Interviewer: The target is an intracellular sulfur oxidation protein of the DsrE/DsrF family, from Sphingomonadales, or possibly one domain of it: MRILIAAIALGFAGASLAQTPAVPSNPTPKDIPGAMERPDPSLRYRILFDVSEPNADKTKPHQTLRRAAAMLNAMAANGVRPAAGDIAIVVHGAPDVNLLTDAAHQKRFGTPNPSRQLLEDLAKAGVSVRICGQSYLGHGYARDELHPAVQLDLMAMTTIANLMARGYGVVRDD

The starting binder is an antibody Fv: VH: EVKLEESGGGLVQPGGSMKLSCVASGFTKKDYVVNWVRQSPEKGLEWVAEIDIDEYFEVTYYAESVKGRFTISSDKSKRSVYLQMNNLRAEDTGIYFCSLTILDLDYWGQGTLVTVSS VL: QAVVTQESALTTSPGETVTLTCRSSTGAGISSLFVNWVQEKPDHLFTGLIGGGNNRVPGVPARFSGSLIGDKAALTITGAQTDDEAIYFCALSFPDGRVFGGGTKLTVL

Predicted structure:
């Protein structure tokens, strides 16, 4: 009783200090009591998301942006906050539209960008968002149509290769 | 082929409660959206609630007319979505459909009738 | 809240092309990405027809197509058949919900 109550209470006190989500606008995954593998505060996480799938639902933020935010929120709930730039999202191909400004998205598709707020929130959380210059400019988008939080890179493949050479692990969210 | 089956409708008095169920099958996607939509002669088709199901989380939305009274939830292991309806009013009477959206395409169930009457 | 407006009724004949329209009260920003079309037959049998991006739901005949005409969404039936007699609804999707039109009763004589 005391150990379980104390662990729950100490967990609440510790979790209360760490309960602030890294990306408050996105849900935190439900906790799994007794889960064996958890985010580990002793590790340095360097993770890149390789994103080329189209939106699953065009009225919502892109699913990989939402899942990256969910990962950050699960990490925060377990006392882990990656350093700025240690989490990267590299976008190329069909999902490039998720990185446009609201004005550009409105002009081309008749609506504001459903991903805009989440993109800004991820950037505020220290996520490095990159776009492939080959695919972005190849679609005919102008440089001033790109959201200013996004870094325009030469080519997604070389960005990914550089990040892997710097010790980043690759996550594919398919 | 995608199939949806609603259940749980019936007759209930004003102020009462009822829980609707929707079982969805015939698809393999782990991310999808389920809506509850009701039809009445007075209002036609009216959107009620949505659950946006992702592999790692869910997001719910409600029409203003039902906020605070209705709760949408899911059991992913059973491919089921529920609508808990509390403090029911006469204007909640209608045929309730669940509608599944996968890759922006909608699939509809056959509906379950809810009658709120003294 | 947006109001979605449709023709209340239209009449056509077998083999003719008929177009149903769907307009938002906001007037701007209707995008095929966010418009869905659904058919109602007796008794309360709803079938999705056209989804976002004007894509047909699997099994829907090719005579049904979606498009934009000015600031309206449009459902076109090319070569209408007698069993196309039904009520047709459009739905406009927002991030936090949907708004349905009042429906168009299509009569095929």
């Amino acid at each position: 009783m005391r150990i379980l109550i104390a662990a729950i209470a100490l967990g609440f006190a510790g979790a209360s200090l760490a309960q602030t989500p890294a990306v408050p606008s996105n849900p935190t995954p439900k906790d799994i009591p007794g889960a064996m593998e958890r985010p580990d505060p002793s590790l340095r996480y360097r993770i890149l998301f390789d994103v080329s799938e189209p939106n699953a639902d065009k009225t919502k933020p892109h699913q990989t942006l939402r899942r990256a935010a969910a990962m950050l929120n699960a990490m925060a709930a377990n006392g882990v906050r990656p350093a700025a730039g240690d989490i990267a999202i590299v976008v190329h191909g069909a999902p490039d539209v998720n990185l446009l400004t609201d004005a550009a998205h409105q002009k081309r598709f008749g609506t504001p960008n459903p991903s805009r707020q989440l993109l800004e929130d991820l950037a505020k959380a220290g996520v490095s968002v990159r776009i492939c210059g080959q695919s972005y400019l190849g679609h005919g988008y102008a440089r001033d149509e790109l959201h200013p939080a996004v870094q325009l890179d030469l080519m997604a493949m070389t960005t990914i290769a550089n990040l892997m050479a710097r010790g980043y692990g690759v996550v594919r969210d398919d | 082929e995608v199939k949806l089956e609603e259940s749980g409708g019936g007759l209930v008095q004003p102020g009462g409660s009822m829980k609707l169920s929707c079982v969805a099958s015939g698809f393999t996607k782990k991310d999808y959206v389920v809506n509850w939509v009701r039809q009445s002669p007075e209002k036609g088709l009216e959107w009620v609630a949505e659950i946006d199901i992702d592999e790692y989380f869910e997001v719910t939305y409600y029409a203003e007319s039902v906020k605070g009274r209705f709760t949408i939830s899911s059991d992913k292991s059973k491919r089921s979505v529920y609508l808990q309806m509390n403090n029911l009013r006469a204007e909640d009477t209608g045929i309730y459909f669940c509608s599944l959206t996968i890759l922006d395409l909608d699939y509809w169930g056959q509906g379950t009738l809810v009658t709120v009457s003294s | 809240q947006a109001v979605v407006t449709q023709e209340s009724a239209l009449t056509t004949s077998p083999g003719e092309t008929v177009t149903l329209t769907c307009r938002s009260s906001t007037g701007a920003g209707i995008s095929s990405l966010f418009v869905n079309w659904v058919q109602e037959k007796p008794d309360h049998l709803f079938t999705g027809l056209i989804g976002g991006g004007n894509n047909r739901v699997p099994g829907v005949p090719a005579r049904f197509s979606g498009s934009l005409i000015g600031d309206k969404a449009a459902l076109t039936i090319t070569g209408a058949q007698t069993d196309d007699e039904a009520i047709y609804f459009c739905a406009l999707s927002f991030p936090d919900g949907r708004v349905f039109g009042g429906g168009t009763k299509l009569t095929v004589l």

Where do they meet?

Designer: The site on the target includes a loop running from Ala56 to Lys60, helical residues such as Arg66, Arg67, Ala70 and Phe109, and loop residues such as Pro27, Gly110 and Thr111. Every structure and binding effect here is computed, and none is measured. Residues are numbered sequentially along each chain, without an antibody numbering scheme. Each trial is compared with the parent sequence, the best design up to that point.

Interviewer: The first trial puts tyrosine in place of heavy-chain Asp104 and alanine in place of light-chain Gly29. The aspartate forms a salt bridge with target Lys58 while sitting near the like charge of Asp57, and the glycine grazes target Gly110. Would you expect the pair to help the binder engage?

Designer: No, it should hinder engagement severely, so the parent sequence stays. No reliable bound arrangement emerges. Losing the charge that pairs with Lys58 is a plausible cause, but alanine could also strain a loop that needs glycine's flexibility.

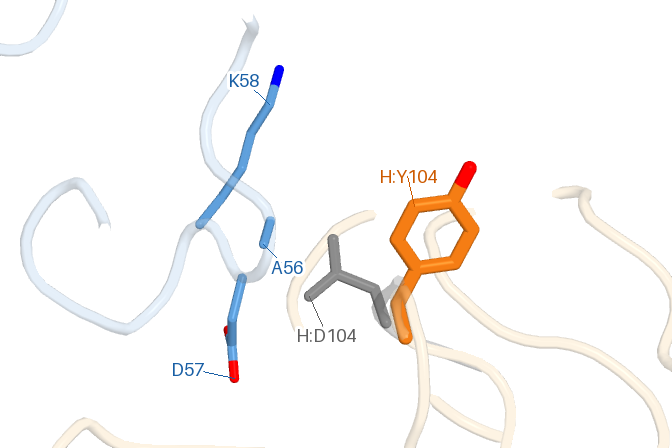
Tyrosine in place of heavy-chain Asp104 near target Ala56, Asp57 and Lys58, with the old side chain gray, the new one orange and target residues blue. Each close-up shows one of several predicted models, with close polar atoms joined by dashes; some don't hold up in repeat predictions, and the text doesn't count them.

Interviewer: Light-chain Pro95, in CDR-L3, hydrogen bonds through its backbone to target Lys60. With threonine in its place, is predicted binding increased, decreased or unchanged?

Designer: Increased, and the substitution is carried forward. Thr95 keeps that bond and adds one to the backbone of target Thr59. Proline has no hydrogen bond donor, so threonine probably helps by offering one to this loop.

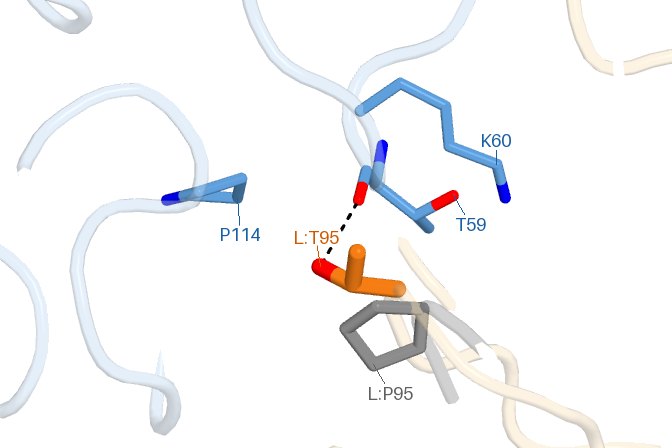
Threonine in place of light-chain Pro95, with target Thr59, Lys60 and Pro114.

Interviewer: Heavy-chain Glu50 forms a salt bridge with target Lys60. What does tyrosine in its place do to predicted binding?

Designer: It weakens it greatly and is dropped. The complex can no longer be modelled with confidence. A neutral, bulky ring presumably cannot replace a carboxylate beside the positive lysine.

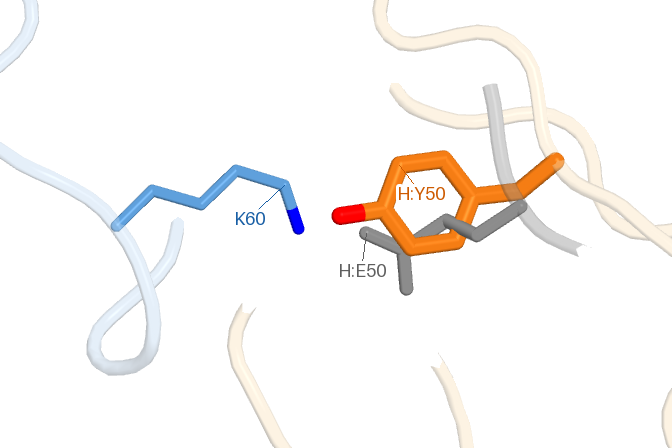
Tyrosine in place of heavy-chain Glu50, with target Lys60.

Interviewer: Take tryptophan in place of that same Glu50, along with histidine in place of heavy-chain Asp31, which pairs with target Arg67. How do the predictions rate this: helps, hurts or neutral?

Designer: It hurts badly, again leaving the binder's position uncertain, and neither substitution is kept. Two salt bridge partners are removed at once. Since an aromatic ring at position 50 is already very damaging alone, this says little about histidine at 31.

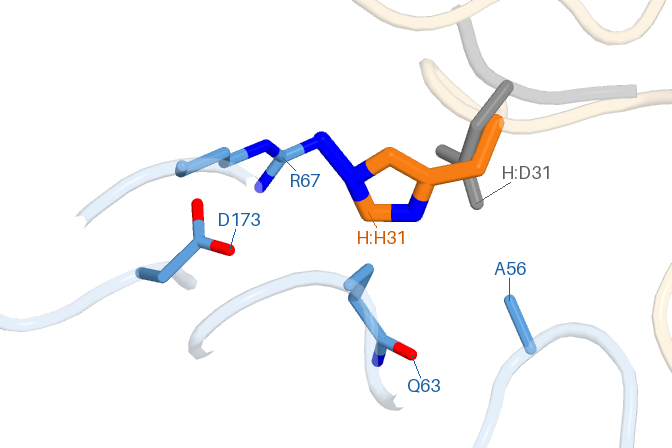
Histidine in place of heavy-chain Asp31, with target Ala56, Gln63, Arg67 and Asp173.

Interviewer: Heavy-chain Val33, in CDR-H1, only brushes target Asp57. Tell me whether leucine in its place leaves modelled binding better or worse than the parent sequence.

Designer: Better, and it joins the parent sequence. Leu33 rests against target Asp57 and Lys60, and heavy-chain Asp31 gains contact with target Ala56. The extra carbon seems to reach across a gap that valine leaves open.

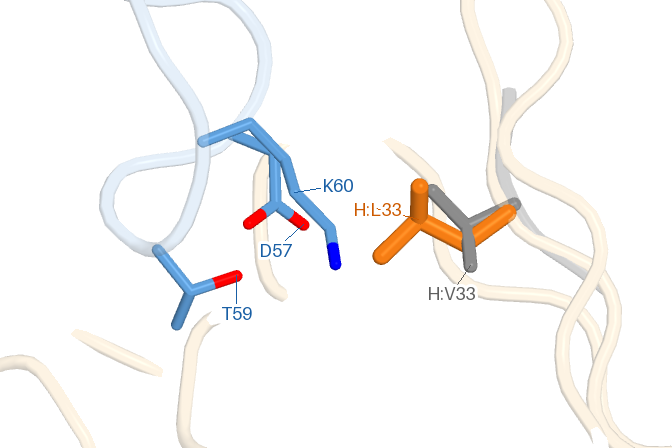
Leucine in place of heavy-chain Val33, with target Asp57, Thr59 and Lys60.

Interviewer: Would you expect phenylalanine in place of that Leu33, against the same Asp57 and Lys60, to help engagement?

Designer: No, it should hinder it, so leucine stays. The ring touches both residues, but heavy-chain Asp31 loses its contact with target Ala56. The space appears to suit a medium side chain, with valine too short and phenylalanine bulky enough to shift its neighbors.

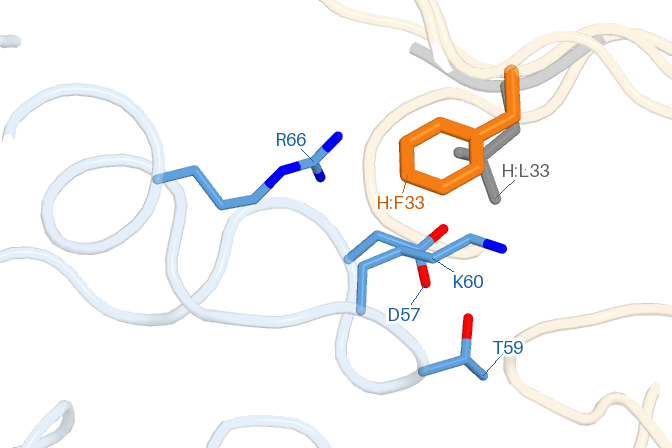
Phenylalanine in place of heavy-chain Leu33, with target Asp57, Thr59, Lys60 and Arg66.

Interviewer: Next comes glutamate in place of heavy-chain Asp104, with tyrosine in place of light-chain Phe34. The aspartate, still near target Asp57, now holds Lys58 by a salt bridge, packing and a hydrogen bond to its backbone. The phenylalanine lies against target Lys58, Thr59 and Thr111. How would you classify the computed effect on binding?

Designer: Increased, and both are carried forward. Glu104 keeps the hold on Lys58 and also packs against Asp57, despite their like charges, while Tyr34 retains the ring's three partners. Some packing is lost: heavy-chain Asp31 with target Ala56, heavy-chain Leu33 with Asp57, and light-chain Leu33 with Phe109. The longer acid may fit better, or the hydroxyl may suit these polar surroundings, but neither can be credited alone.

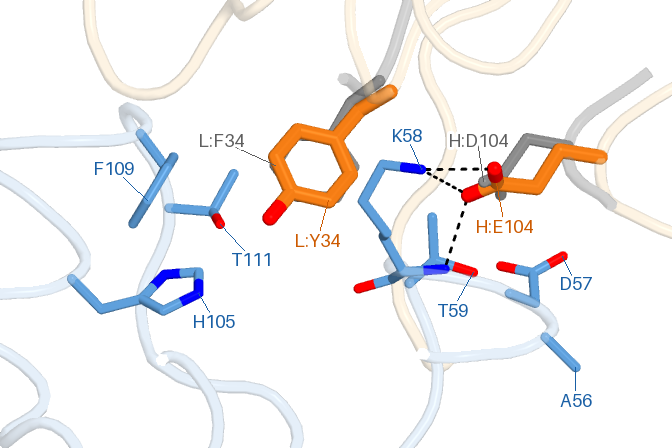
Tyrosine in place of light-chain Phe34 and glutamate in place of heavy-chain Asp104, with target Ala56 through Thr59, His105, Phe109 and Thr111.

Interviewer: Heavy-chain Asp52, in CDR-H2, lies against target Lys60 and forms a salt bridge with Arg66. What is phenylalanine in its place predicted to do?

Designer: It weakens binding sharply and is dropped. The ring touches both residues but offers no charge. Heavy-chain Asp31 and Asp54 pair with Arg66 instead, and light-chain Leu33 regains target Phe109. Meanwhile heavy-chain Leu33 loses target Lys60, and heavy-chain Val59 loses target Pro27. I infer that a small acid fits between these two positive residues, and that the rearranged contacts are poor compensation.

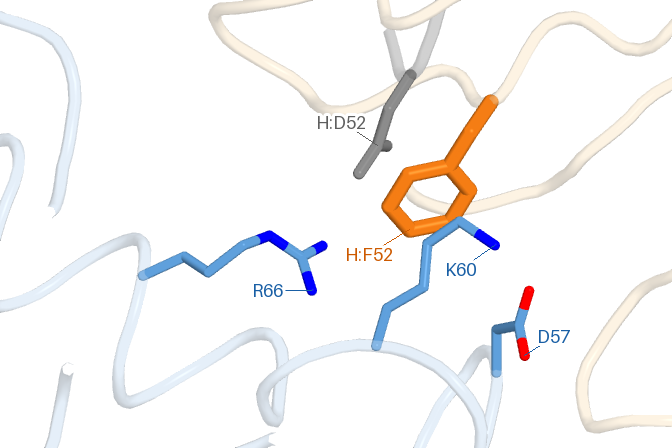
Phenylalanine in place of heavy-chain Asp52, with target Asp57, Lys60 and Arg66.

Interviewer: Rate tryptophan in place of light-chain Tyr34, which contacts target Lys58, Thr59 and Thr111. Does it help, hurt or come out neutral?

Designer: Neutral in the prediction, so tyrosine stays. Tryptophan keeps Lys58 and Thr59 and trades Thr111 for Phe109. There seems to be room for a larger ring, but no net reward.

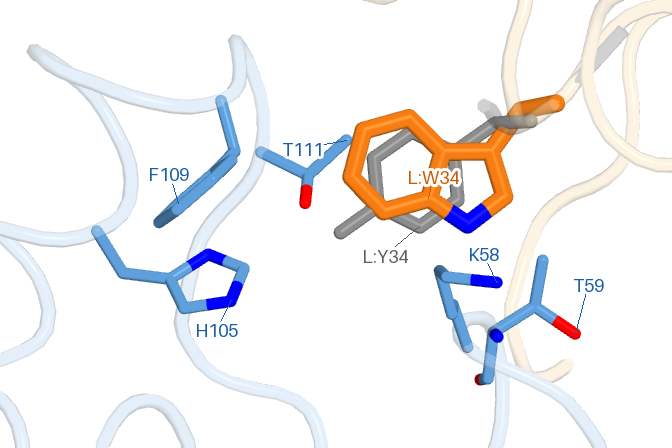
Tryptophan in place of light-chain Tyr34, with target Lys58, Thr59, His105, Phe109 and Thr111.

Interviewer: Light-chain Ile30, in CDR-L1, has no consistent contact with the target. Is predicted binding better or worse with valine in its place?

Designer: Neither; it looks about equal, and isoleucine stays. Valine makes no lasting contact either, so trimming one carbon probably leaves the binding surface alone.

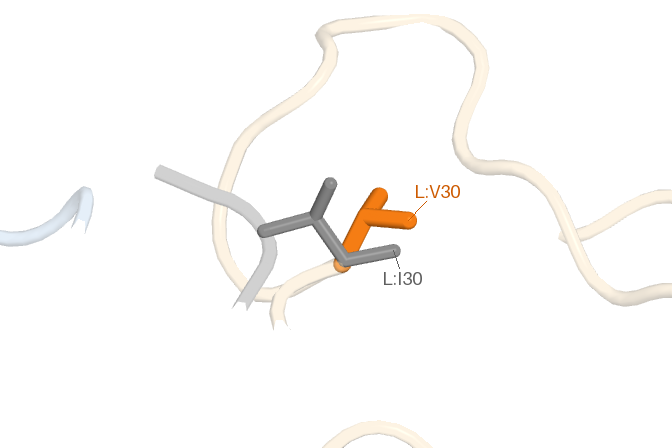
Valine in place of light-chain Ile30, with no target residue near enough to show.

Interviewer: Consider leucine in place of both heavy-chain Phe57 and heavy-chain Glu104. The phenylalanine sits against target Pro27, Arg66 and Ala70, and the glutamate grips target Lys58 and touches Asp57. Would you expect this to help?

Designer: No, it should hinder engagement greatly, and both are dropped. There is no trustworthy model of the complex. The pair removes a broad aromatic surface and a charge partner for Lys58, and either loss could be responsible.

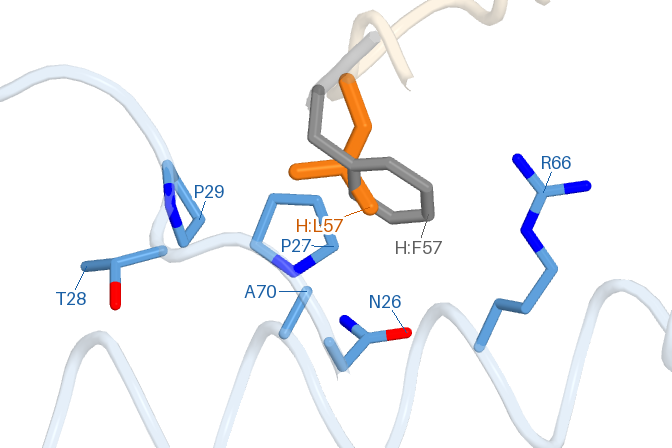
Leucine in place of heavy-chain Phe57, with target Asn26 through Pro29, Arg66 and Ala70.

Interviewer: In CDR-L3, take aspartate in place of light-chain Ser93 and arginine in place of light-chain Phe94. Both old residues skim target Thr59, and Phe94 also skims Lys60. Is computed binding increased, decreased or unchanged?

Designer: Decreased, so neither is kept. The new residues make the same faint contacts, which leaves the drop unexplained. The added charges might disturb the loop, or the arginine might be unwelcome near Lys60.

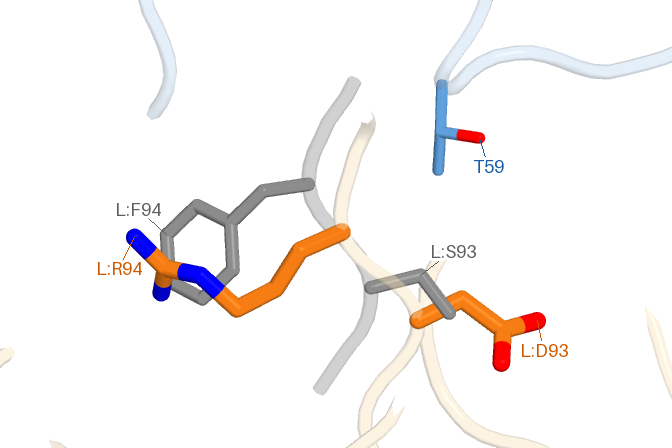
Aspartate in place of light-chain Ser93 and arginine in place of light-chain Phe94, with target Thr59.

Interviewer: Light-chain Leu33 now leans only on target Lys58. What does serine in its place do to modelled binding?

Designer: Nothing notable; it holds steady, and leucine stays. Serine still touches Lys58, suggesting that a large hydrophobic side chain adds little here.

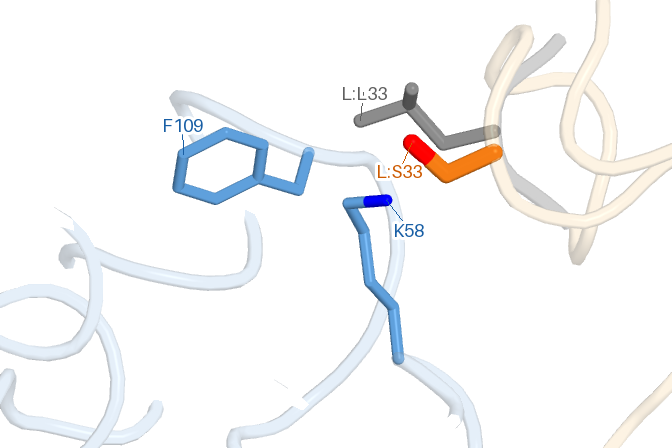
Serine in place of light-chain Leu33, with target Lys58 and Phe109.

Interviewer: Back at light-chain Phe94, with its glancing contacts to target Thr59 and Lys60, how do you rate proline in its place?

Designer: It is predicted to hurt, and it is dropped. Proline only grazes Thr59, and neighboring light-chain Thr95 loses its hydrogen bonds to both Thr59 and Lys60. Proline restricts the backbone, so it likely pulls Thr95 out of position. A residue can matter through loop shape while hardly touching the target.

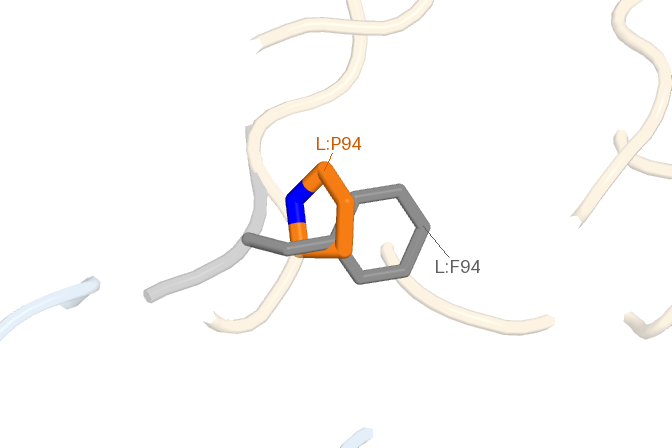
Proline in place of light-chain Phe94, with no target residue near enough to show.

Interviewer: Light-chain Ala28 makes no steady contact. Tell me whether proline in its place leaves predicted binding better or worse.

Designer: Neither, so alanine stays. Proline just brushes target Gln106. This part of CDR-L1 apparently accepts a stiffer backbone without gaining from it.

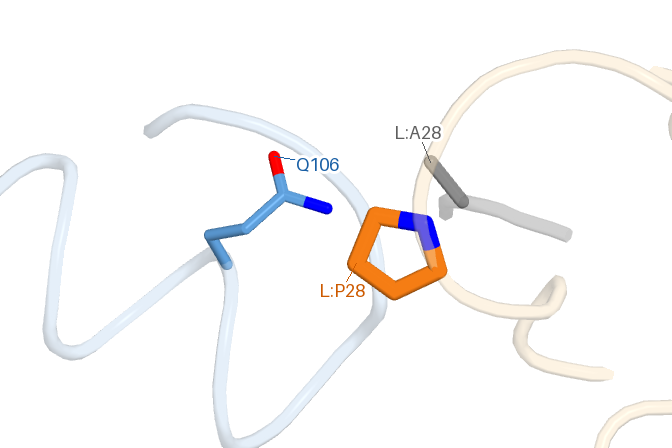
Proline in place of light-chain Ala28, with target Gln106.

Interviewer: Would you expect leucine in place of light-chain Ile30, still without a steady target partner, to help engagement?

Designer: No, engagement seems unaffected in the model, and the parent sequence stands. Like valine, leucine finds no regular contact, so similar hydrophobic residues look interchangeable here.

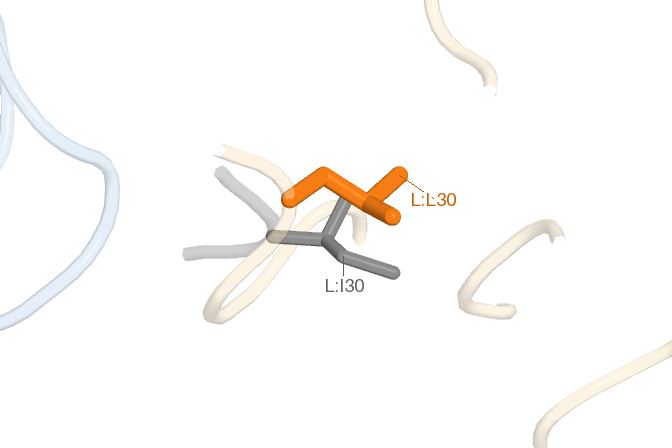
Leucine in place of light-chain Ile30, with no target residue near enough to show.

Interviewer: Which design is best overall?

Designer: The one with leucine in place of heavy-chain Val33, glutamate in place of heavy-chain Asp104, tyrosine in place of light-chain Phe34 and threonine in place of light-chain Pro95. It is predicted to bind far better than the start, with a confidently modelled interface.

Its sequence is: VH: EVKLEESGGGLVQPGGSMKLSCVASGFTKKDYLVNWVRQSPEKGLEWVAEIDIDEYFEVTYYAESVKGRFTISSDKSKRSVYLQMNNLRAEDTGIYFCSLTILELDYWGQGTLVTVSS VL: QAVVTQESALTTSPGETVTLTCRSSTGAGISSLYVNWVQEKPDHLFTGLIGGGNNRVPGVPARFSGSLIGDKAALTITGAQTDDEAIYFCALSFTDGRVFGGGTKLTVL

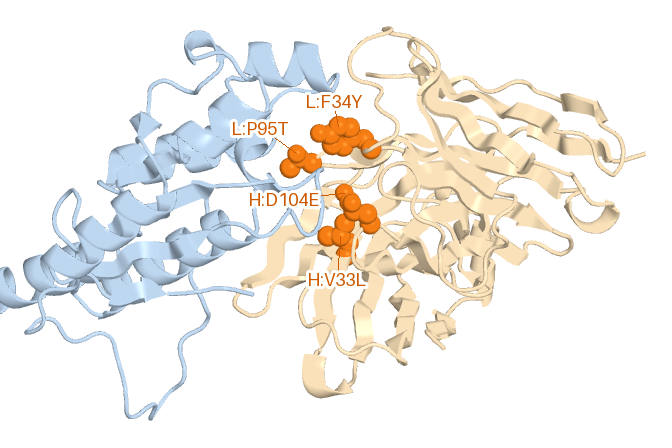
The whole final complex, with the target pale blue, the binder pale orange and side chains that differ from the start as orange spheres.

Interviewer: What does this target want from a binder?

Designer: The predictions favor acids facing its positive residues: heavy-chain Glu50 for Lys60, Asp52 for Arg66, Glu104 for Lys58, and Asp31 and Asp54 for Arg67. The evidence is clearest at 50 and 52, where single substitutions isolate the effect.

Around those charges, they favor a medium hydrophobic side chain at heavy-chain 33, and threonine at light-chain 95 to hydrogen bond with the target loop. The best design also has aromatic rings at light-chain 34, against target Lys58 and Thr59, and at heavy-chain 57, against target Pro27, Arg66 and Ala70, though the need for a ring is not isolated at either. Light-chain 28, 30 and 33 tolerate the substitutions tried.

The predictions argue against trading the acids for bulky uncharged residues, overfilling heavy-chain 33, or putting proline or the aspartate and arginine pair just before light-chain Thr95.